The target is an SMI1/KNR4 family protein from Limosilactobacillus.

Target sequence: MDKERLRIAKKEELRDQLLKLGWKDIKSFYDGYTFYLRTPDKNEHWLTIVDKGTGKNFSSSFGKDIPLKLYTATMALINQWMMPEEKSWVLFLGKDSDDDGMYLLVDDEGMSIEWAPVSYTTSRLEELKQHYPRLEKVIDLLKMEE

Starting binder sequence: SKIEKVVEELEKIVAKYYENGGSLNEVFHALIALIIDSYADDDELDEEDLKELLEIMKSLLKAYADILKAKKKKQ

The two are predicted to dock like this:
């Protein structure tokens, strides 16, 4: 899966979610979107989201009359989008005589030793523990955050 | 240390198995299974005991790492 395509798809998903909350997409650009929302008292609120390959950010200006429910829902969406991906783990087996790391690959077919890092999300490790319940303690003792 | 002496004895067993045409990958899987079964079957083994067993496994892997690494690259 192409990382850039995934990055763009997640940004577009956030855009669609913000539009459903009532934000309007007034301006799009390569790295982001600027949204505007006008309240009945004519205050204007704006929100800009940016996702460059090097990172995500947002900026906003909220008038005093933004509805609390809208503010809370908007910030929850942004917080979810800004959160790092799930923690990434490796199952570390130590270093060999060449100082190269050794890593445990576990999948639905079995186990093997790899000399390149094999990454797991927290969710994937939990799936593996369900598939191999007897490995639970071993996985927890070997895992190291990348 | 106590662990070092146990590792030396296990290395002799592994070396003999390998010399007789055995697979080192099978030895690794057997060691994992042995650790799990020993931990699961002994009410008096705690998490520190499991850590010690895993350190024995890591030491054996280090001792045979060059052979395993070379076979992986050929395949």

All structures and binding outcomes here are computed predictions, not measurements.

What does pairing I36P with L54I do to the binder's affinity? It lowers predicted affinity, so the starting design remains the current lead. Binder Ile36, in helix 2, rests against target Arg134 and Leu135, while Leu54, in helix 3, meets target Leu141. The variant has no reliable pose. Proline disrupts helices and is the likelier culprit, though neither mutation is tested alone.

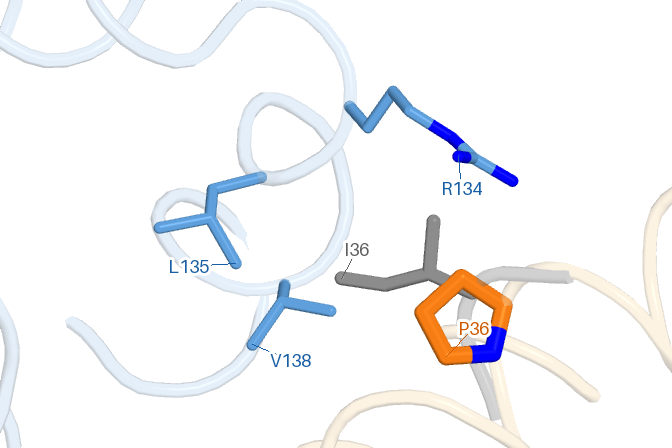
I36P overlaid on the earlier pose near target Arg134, Leu135 and Val138, with the old side chain gray, the new one orange and target residues blue. These views use one predicted model apiece and draw its polar contacts as dashes; the discussion ignores those that don't recur across predictions.

At a best estimate, do A40E and K74A strengthen, weaken or preserve binding? They strengthen it, by this prediction, and both enter the current lead. Binder Ala40 has no lasting target contact, but glutamate there forms a salt bridge with target Arg134. Position 74 makes no consistent contact either way, so the new charge pair probably explains the gain.

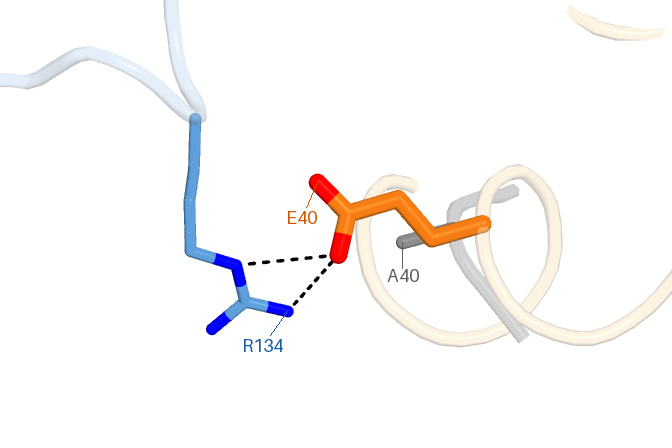
A40E beside target Arg134.

Do D37W and K51L reduce binding? Yes, predicted binding falls sharply. Binder Asp37 pairs with target Arg134, and Lys51 lies against target Leu141. Tryptophan trades a charge for a bulky ring, and leucine adds branching. Either might crowd the target's helix, but the variant cannot be placed well enough to tell.

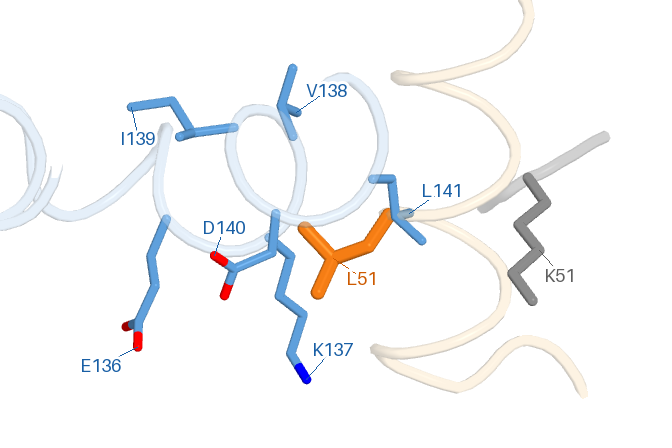
K51L overlaid on the earlier pose beside target residues Glu136 through Leu141.

Up, down or flat: where do F28L, I36K, K51A and A65S take binding? Far up in the prediction, and all four join the current lead. Where the binder's Phe28 meets target Ile113, leucine also reaches Leu104 and Ser112. Ser65 turns simple contact with target Asp96 into a hydrogen bond, and Ala51 still touches target Leu141. Lys36 puts a positive charge near target Arg134, a possible liability.

Binder Leu24 and Asn25 also come into contact with the target, while Leu68 and Lys69 leave target Trp115. The binder may be settling more snugly, but no single mutation can claim the credit.

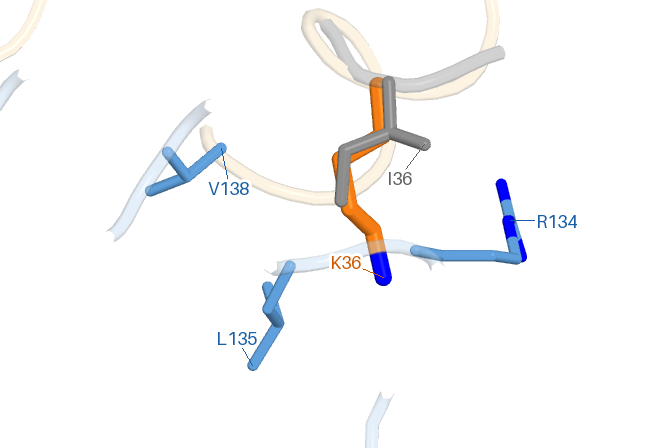
I36K beside target Arg134, Leu135 and Val138.

Before L24V and E40Q go on an order sheet, would they hurt binding? Yes, predicted binding suffers badly. The binder's shorter Val24 keeps target Ile113 but loses Trp115. Gln40 hydrogen-bonds to target Arg134 in place of a salt bridge, and the hydrogen bonds from binder Lys62 and Ser65 disappear. Both reach and charge may matter.

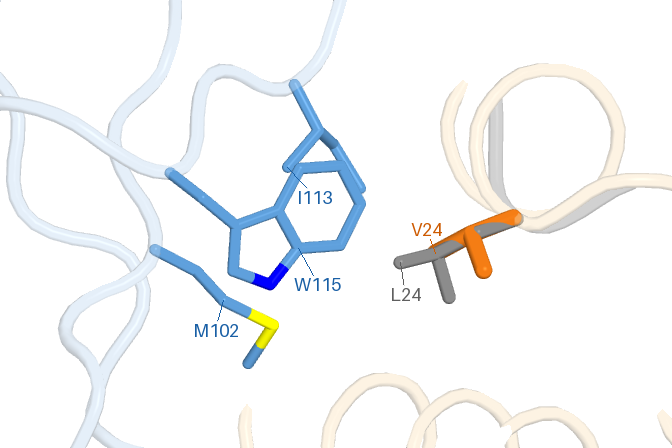
L24V near target Met102, Ile113 and Trp115.

What do A51K and K58T do to affinity? They lower it greatly in the model. Binder Lys51 touches target Leu141 as alanine does, and Thr58 keeps lysine's contact with target Leu93 while adding a backbone hydrogen bond. However, binder Leu61 leaves Leu93, and Lys62 and Ser65 lose their hydrogen bonds to target Ser97 and Asp96. A local gain seems to come at the cost of helix 3's wider fit.

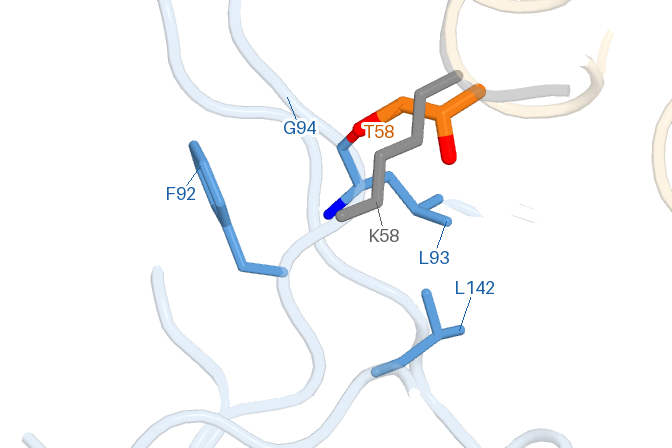
K58T near target Phe92, Leu93, Gly94 and Leu142.

Would you expect K58M and L61Y to strengthen, weaken or preserve binding? They weaken it severely, by this estimate, leaving no dependable pose. Binder Lys58 and Leu61 both rest on Leu93 in a target strand. Methionine removes a charge, and tyrosine may be too large for the space leucine fills.

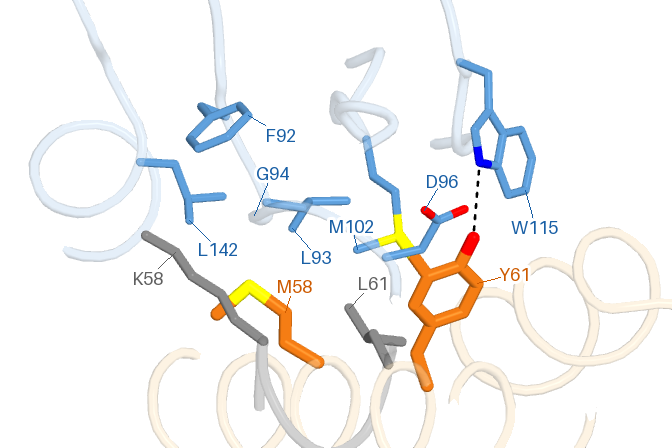
K58M and L61Y near target Leu93, Gly94 and Met102.

Do N25V and K69I reduce binding? Yes, heavily in the prediction, and the binder's placement becomes uncertain. Binder Asn25 hydrogen-bonds to the backbone of target Ile113, and Lys69 forms salt bridges with target Asp96, Asp98 and Asp100. The hydrophobic replacements can supply neither interaction, which plausibly explains the drop.

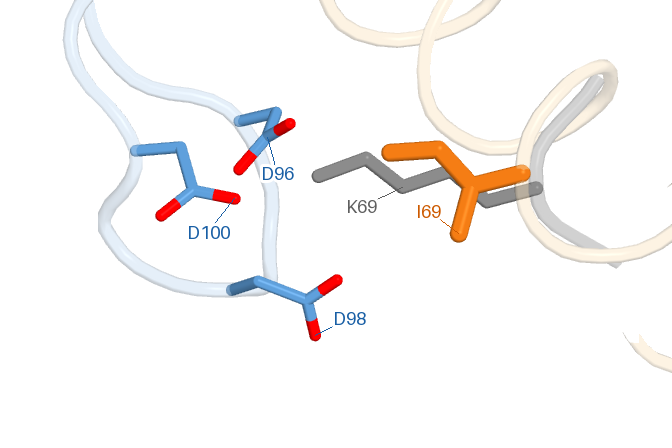
K69I overlaid on the earlier pose near target Asp96, Asp98 and Asp100.

Does binding go up, down or stay flat with E40L and D66K? Far down, as modelled, with no trustworthy pose. Lysine might seem attractive at binder position 66, since Asp66 sits near the like-charged target Asp96. But Asp66 also hydrogen-bonds to target Ser97, and leucine at 40 cannot pair with target Arg134. Any electrostatic relief apparently fails to cover the cost.

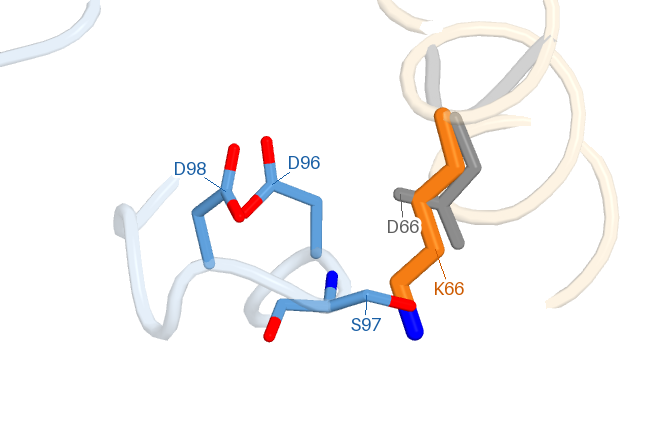
D66K overlaid on the earlier pose near target Asp96, Ser97 and Asp98.

If you ordered A51S with K69F, would binding suffer? Yes, the predicted loss is large, and no clear pose emerges. Serine brings a polar group to the binder's contact with target Leu141, while phenylalanine offers the target's aspartate cluster no counter-charge. Losing Lys69 again looks suspect.

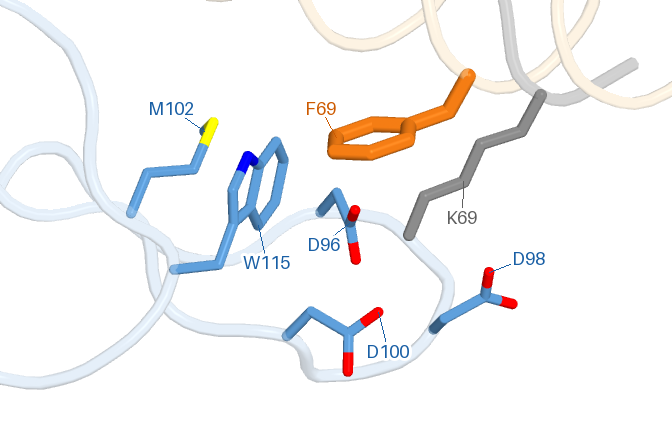
K69F overlaid on the earlier pose near target Asp96, Asp98, Asp100 and Trp115.

What happens to affinity with Y39W, K58R, L61H and K69M? Predicted affinity drops steeply. The mutations enlarge the binder's ring against target Lys137, alter both side chains resting on target Leu93, and remove the charge facing the aspartates. Without a credible pose, their effects cannot be separated.

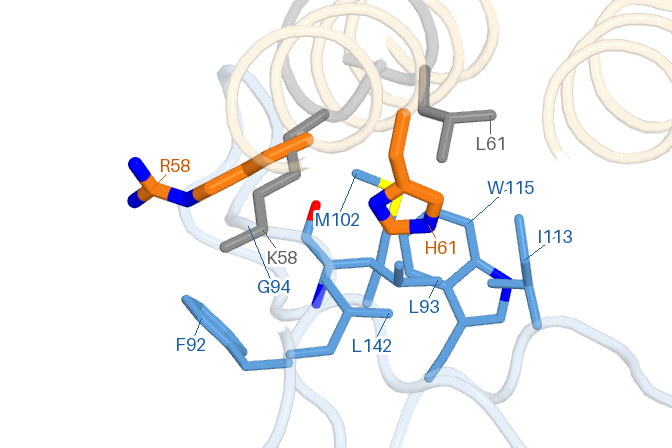
K58R and L61H overlaid on the earlier pose near target Leu93, Met102 and Ile113.

What is your estimate for H29L with M57I: stronger, weaker or unchanged? Much weaker, the model says. Binder His29 lies against target Met111 and hydrogen-bonds to its backbone, whereas leucine keeps neither contact. Nearby Asn25 also loses its hold on target Ser112 and Ile113. Binder Met57 only grazes target Leu93, and isoleucine makes no lasting contact, so losing the histidine seems the greater cost.

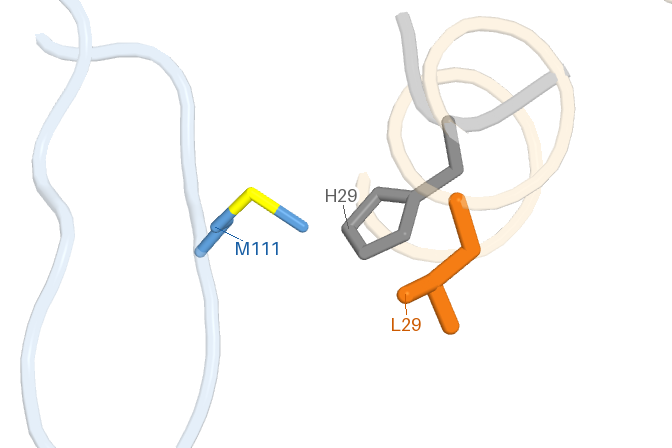
H29L beside target Met111.

Do K36I and Y39H reduce binding? No, they increase predicted binding, and both pass into the current lead. The binder's restored Ile36 lies against target Arg134 and Val138, removing lysine's like-charge encounter with the arginine. His39 keeps tyrosine's contact with target Lys137. Relieved repulsion is a reasonable explanation, though histidine may contribute.

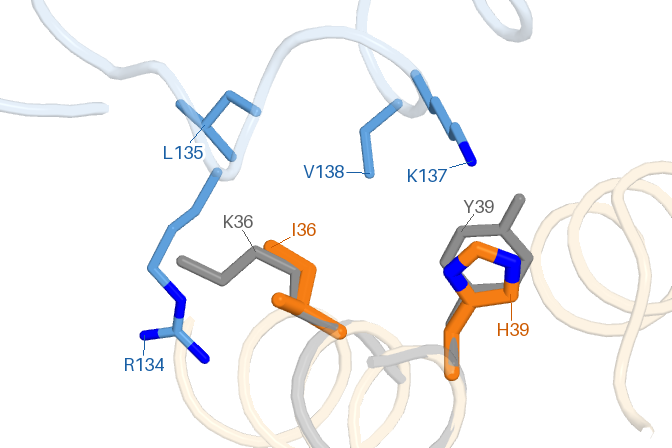
K36I and Y39H near target Arg134, Leu135, Lys137 and Val138.

Up, down or flat for L28F, K58R, K62R and D66T? Far down in the prediction, with the pose unresolved. Binder Leu28 nestles among target Leu93, Leu104, Ser112 and Ile113, where phenylalanine may now fit poorly. The arginines keep their positions positive but add bulk beside target Leu93 and Asp96, and threonine replaces the aspartate bonded to target Ser97. Any of these could be responsible.

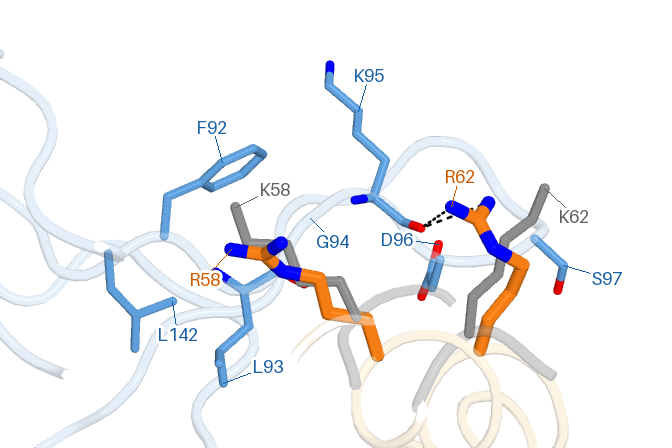
K62R and K58R near target Leu93, Lys95, Asp96 and Ser97.

Would ordering L24K, D37S, E40L and K62V together hurt binding? Yes, predicted binding suffers greatly, and the binder finds no convincing position. This step removes both acidic partners of target Arg134, puts a charge where leucine meets target Ile113 and Trp115, and takes away the lysine beside target Asp96. These losses may well compound.

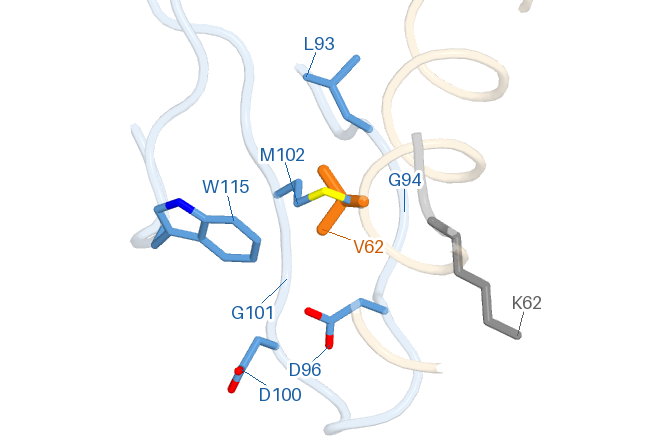
K62V overlaid on the earlier pose near target Gly94, Asp96 and Met102.

What do L28R and L61Y do to affinity? They cut it sharply in the model, and no firm pose results. Both binder leucines cover the target's hydrophobic strand surface, sharing Leu93, with Leu61 also reaching Met102. A charged arginine and a bulky tyrosine probably suit that patch poorly.

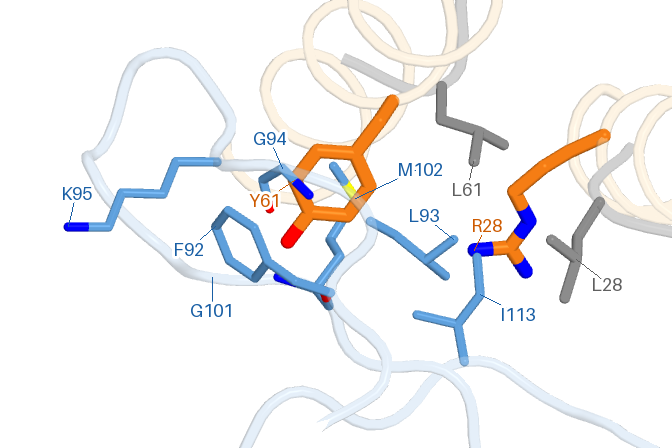
L61Y and L28R overlaid on the earlier pose near target Leu93, Met102 and Ile113.

At a best guess, do D37S and E47D strengthen, weaken or preserve binding? They roughly preserve it, by this prediction, and the current lead stays unchanged. Binder Asp47 keeps glutamate's salt bridge with target Lys137. Ser37 gives up its bridge and only brushes target Arg134, which may be tolerable because binder Glu40 remains available.

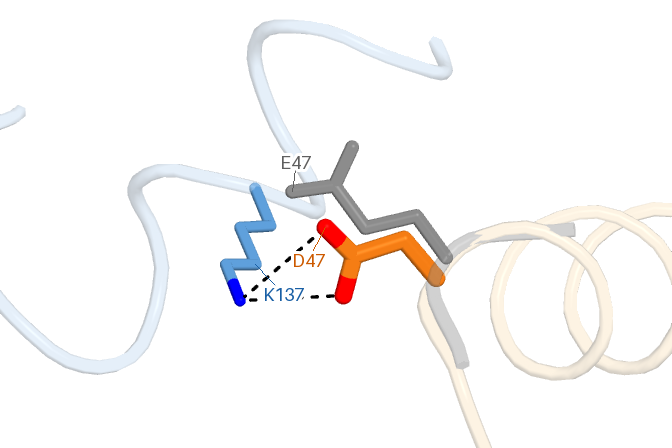
E47D beside target Lys137.

Do K58L and S65H reduce binding? Yes, predicted binding falls a long way, without a reliable pose. Leucine replaces the binder's lysine against target Leu93, and histidine puts a ring where little Ser65 hydrogen-bonds to target Asp96. Crowding is plausible, but the cause remains uncertain.

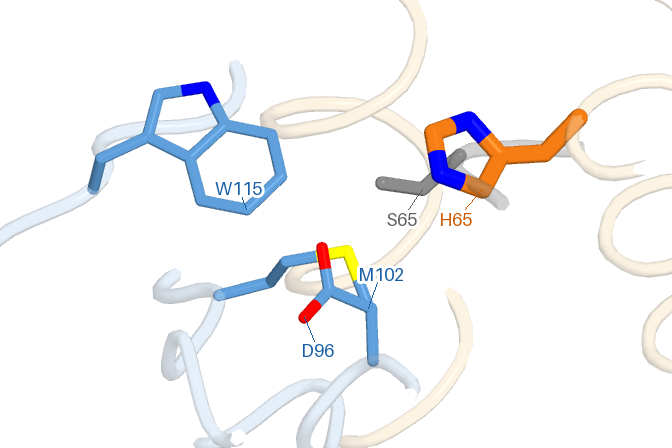
S65H overlaid on the earlier pose near target Asp96, Met102 and Trp115.

The best design overall carries F28L, Y39H, A40E, K51A, A65S and K74A. It has a confidently modelled interface and is predicted to bind far better than the start.

Final binder sequence: SKIEKVVEELEKIVAKYYENGGSLNEVLHALIALIIDSHEDDDELDEEDLAELLEIMKSLLKAYSDILKAKKKAQ

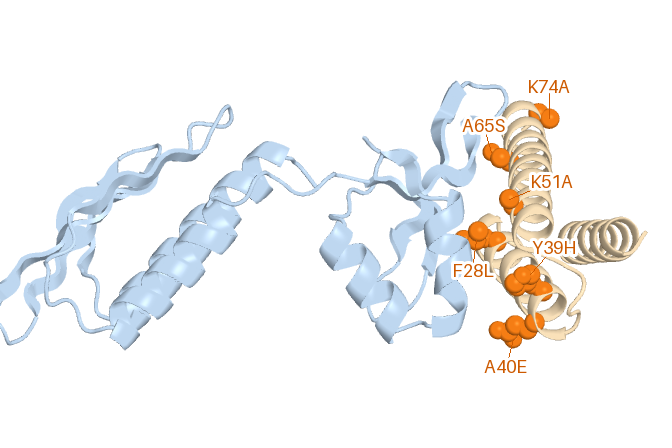
The final complex, with the target pale blue, the binder pale orange and side chains that differ from the start as orange spheres.

On the target's strands, the predictions favor leucines at binder positions 24, 28 and 61, with Asn25 and His29 hydrogen-bonding to the backbone. Along the target's helix, they favor an acid at 40 for Arg134, either acid at 47 for Lys137, and uncharged packing from binder Ile36, His39, Leu50, Ala51 and Leu54. At the acidic stretch from target Asp96 to Asp100, they favor binder Lys69 for charge, and Ser65 and Asp66 for hydrogen bonds.

The predictions argue against helix-breaking proline, positive charge beside target Arg134, bulky or charged replacements on the hydrophobic patch, and removing binder Lys69. Every variant replacing binder Lys58 also fares badly. Because mutations always come in groups, each preference for an individual position remains an inference.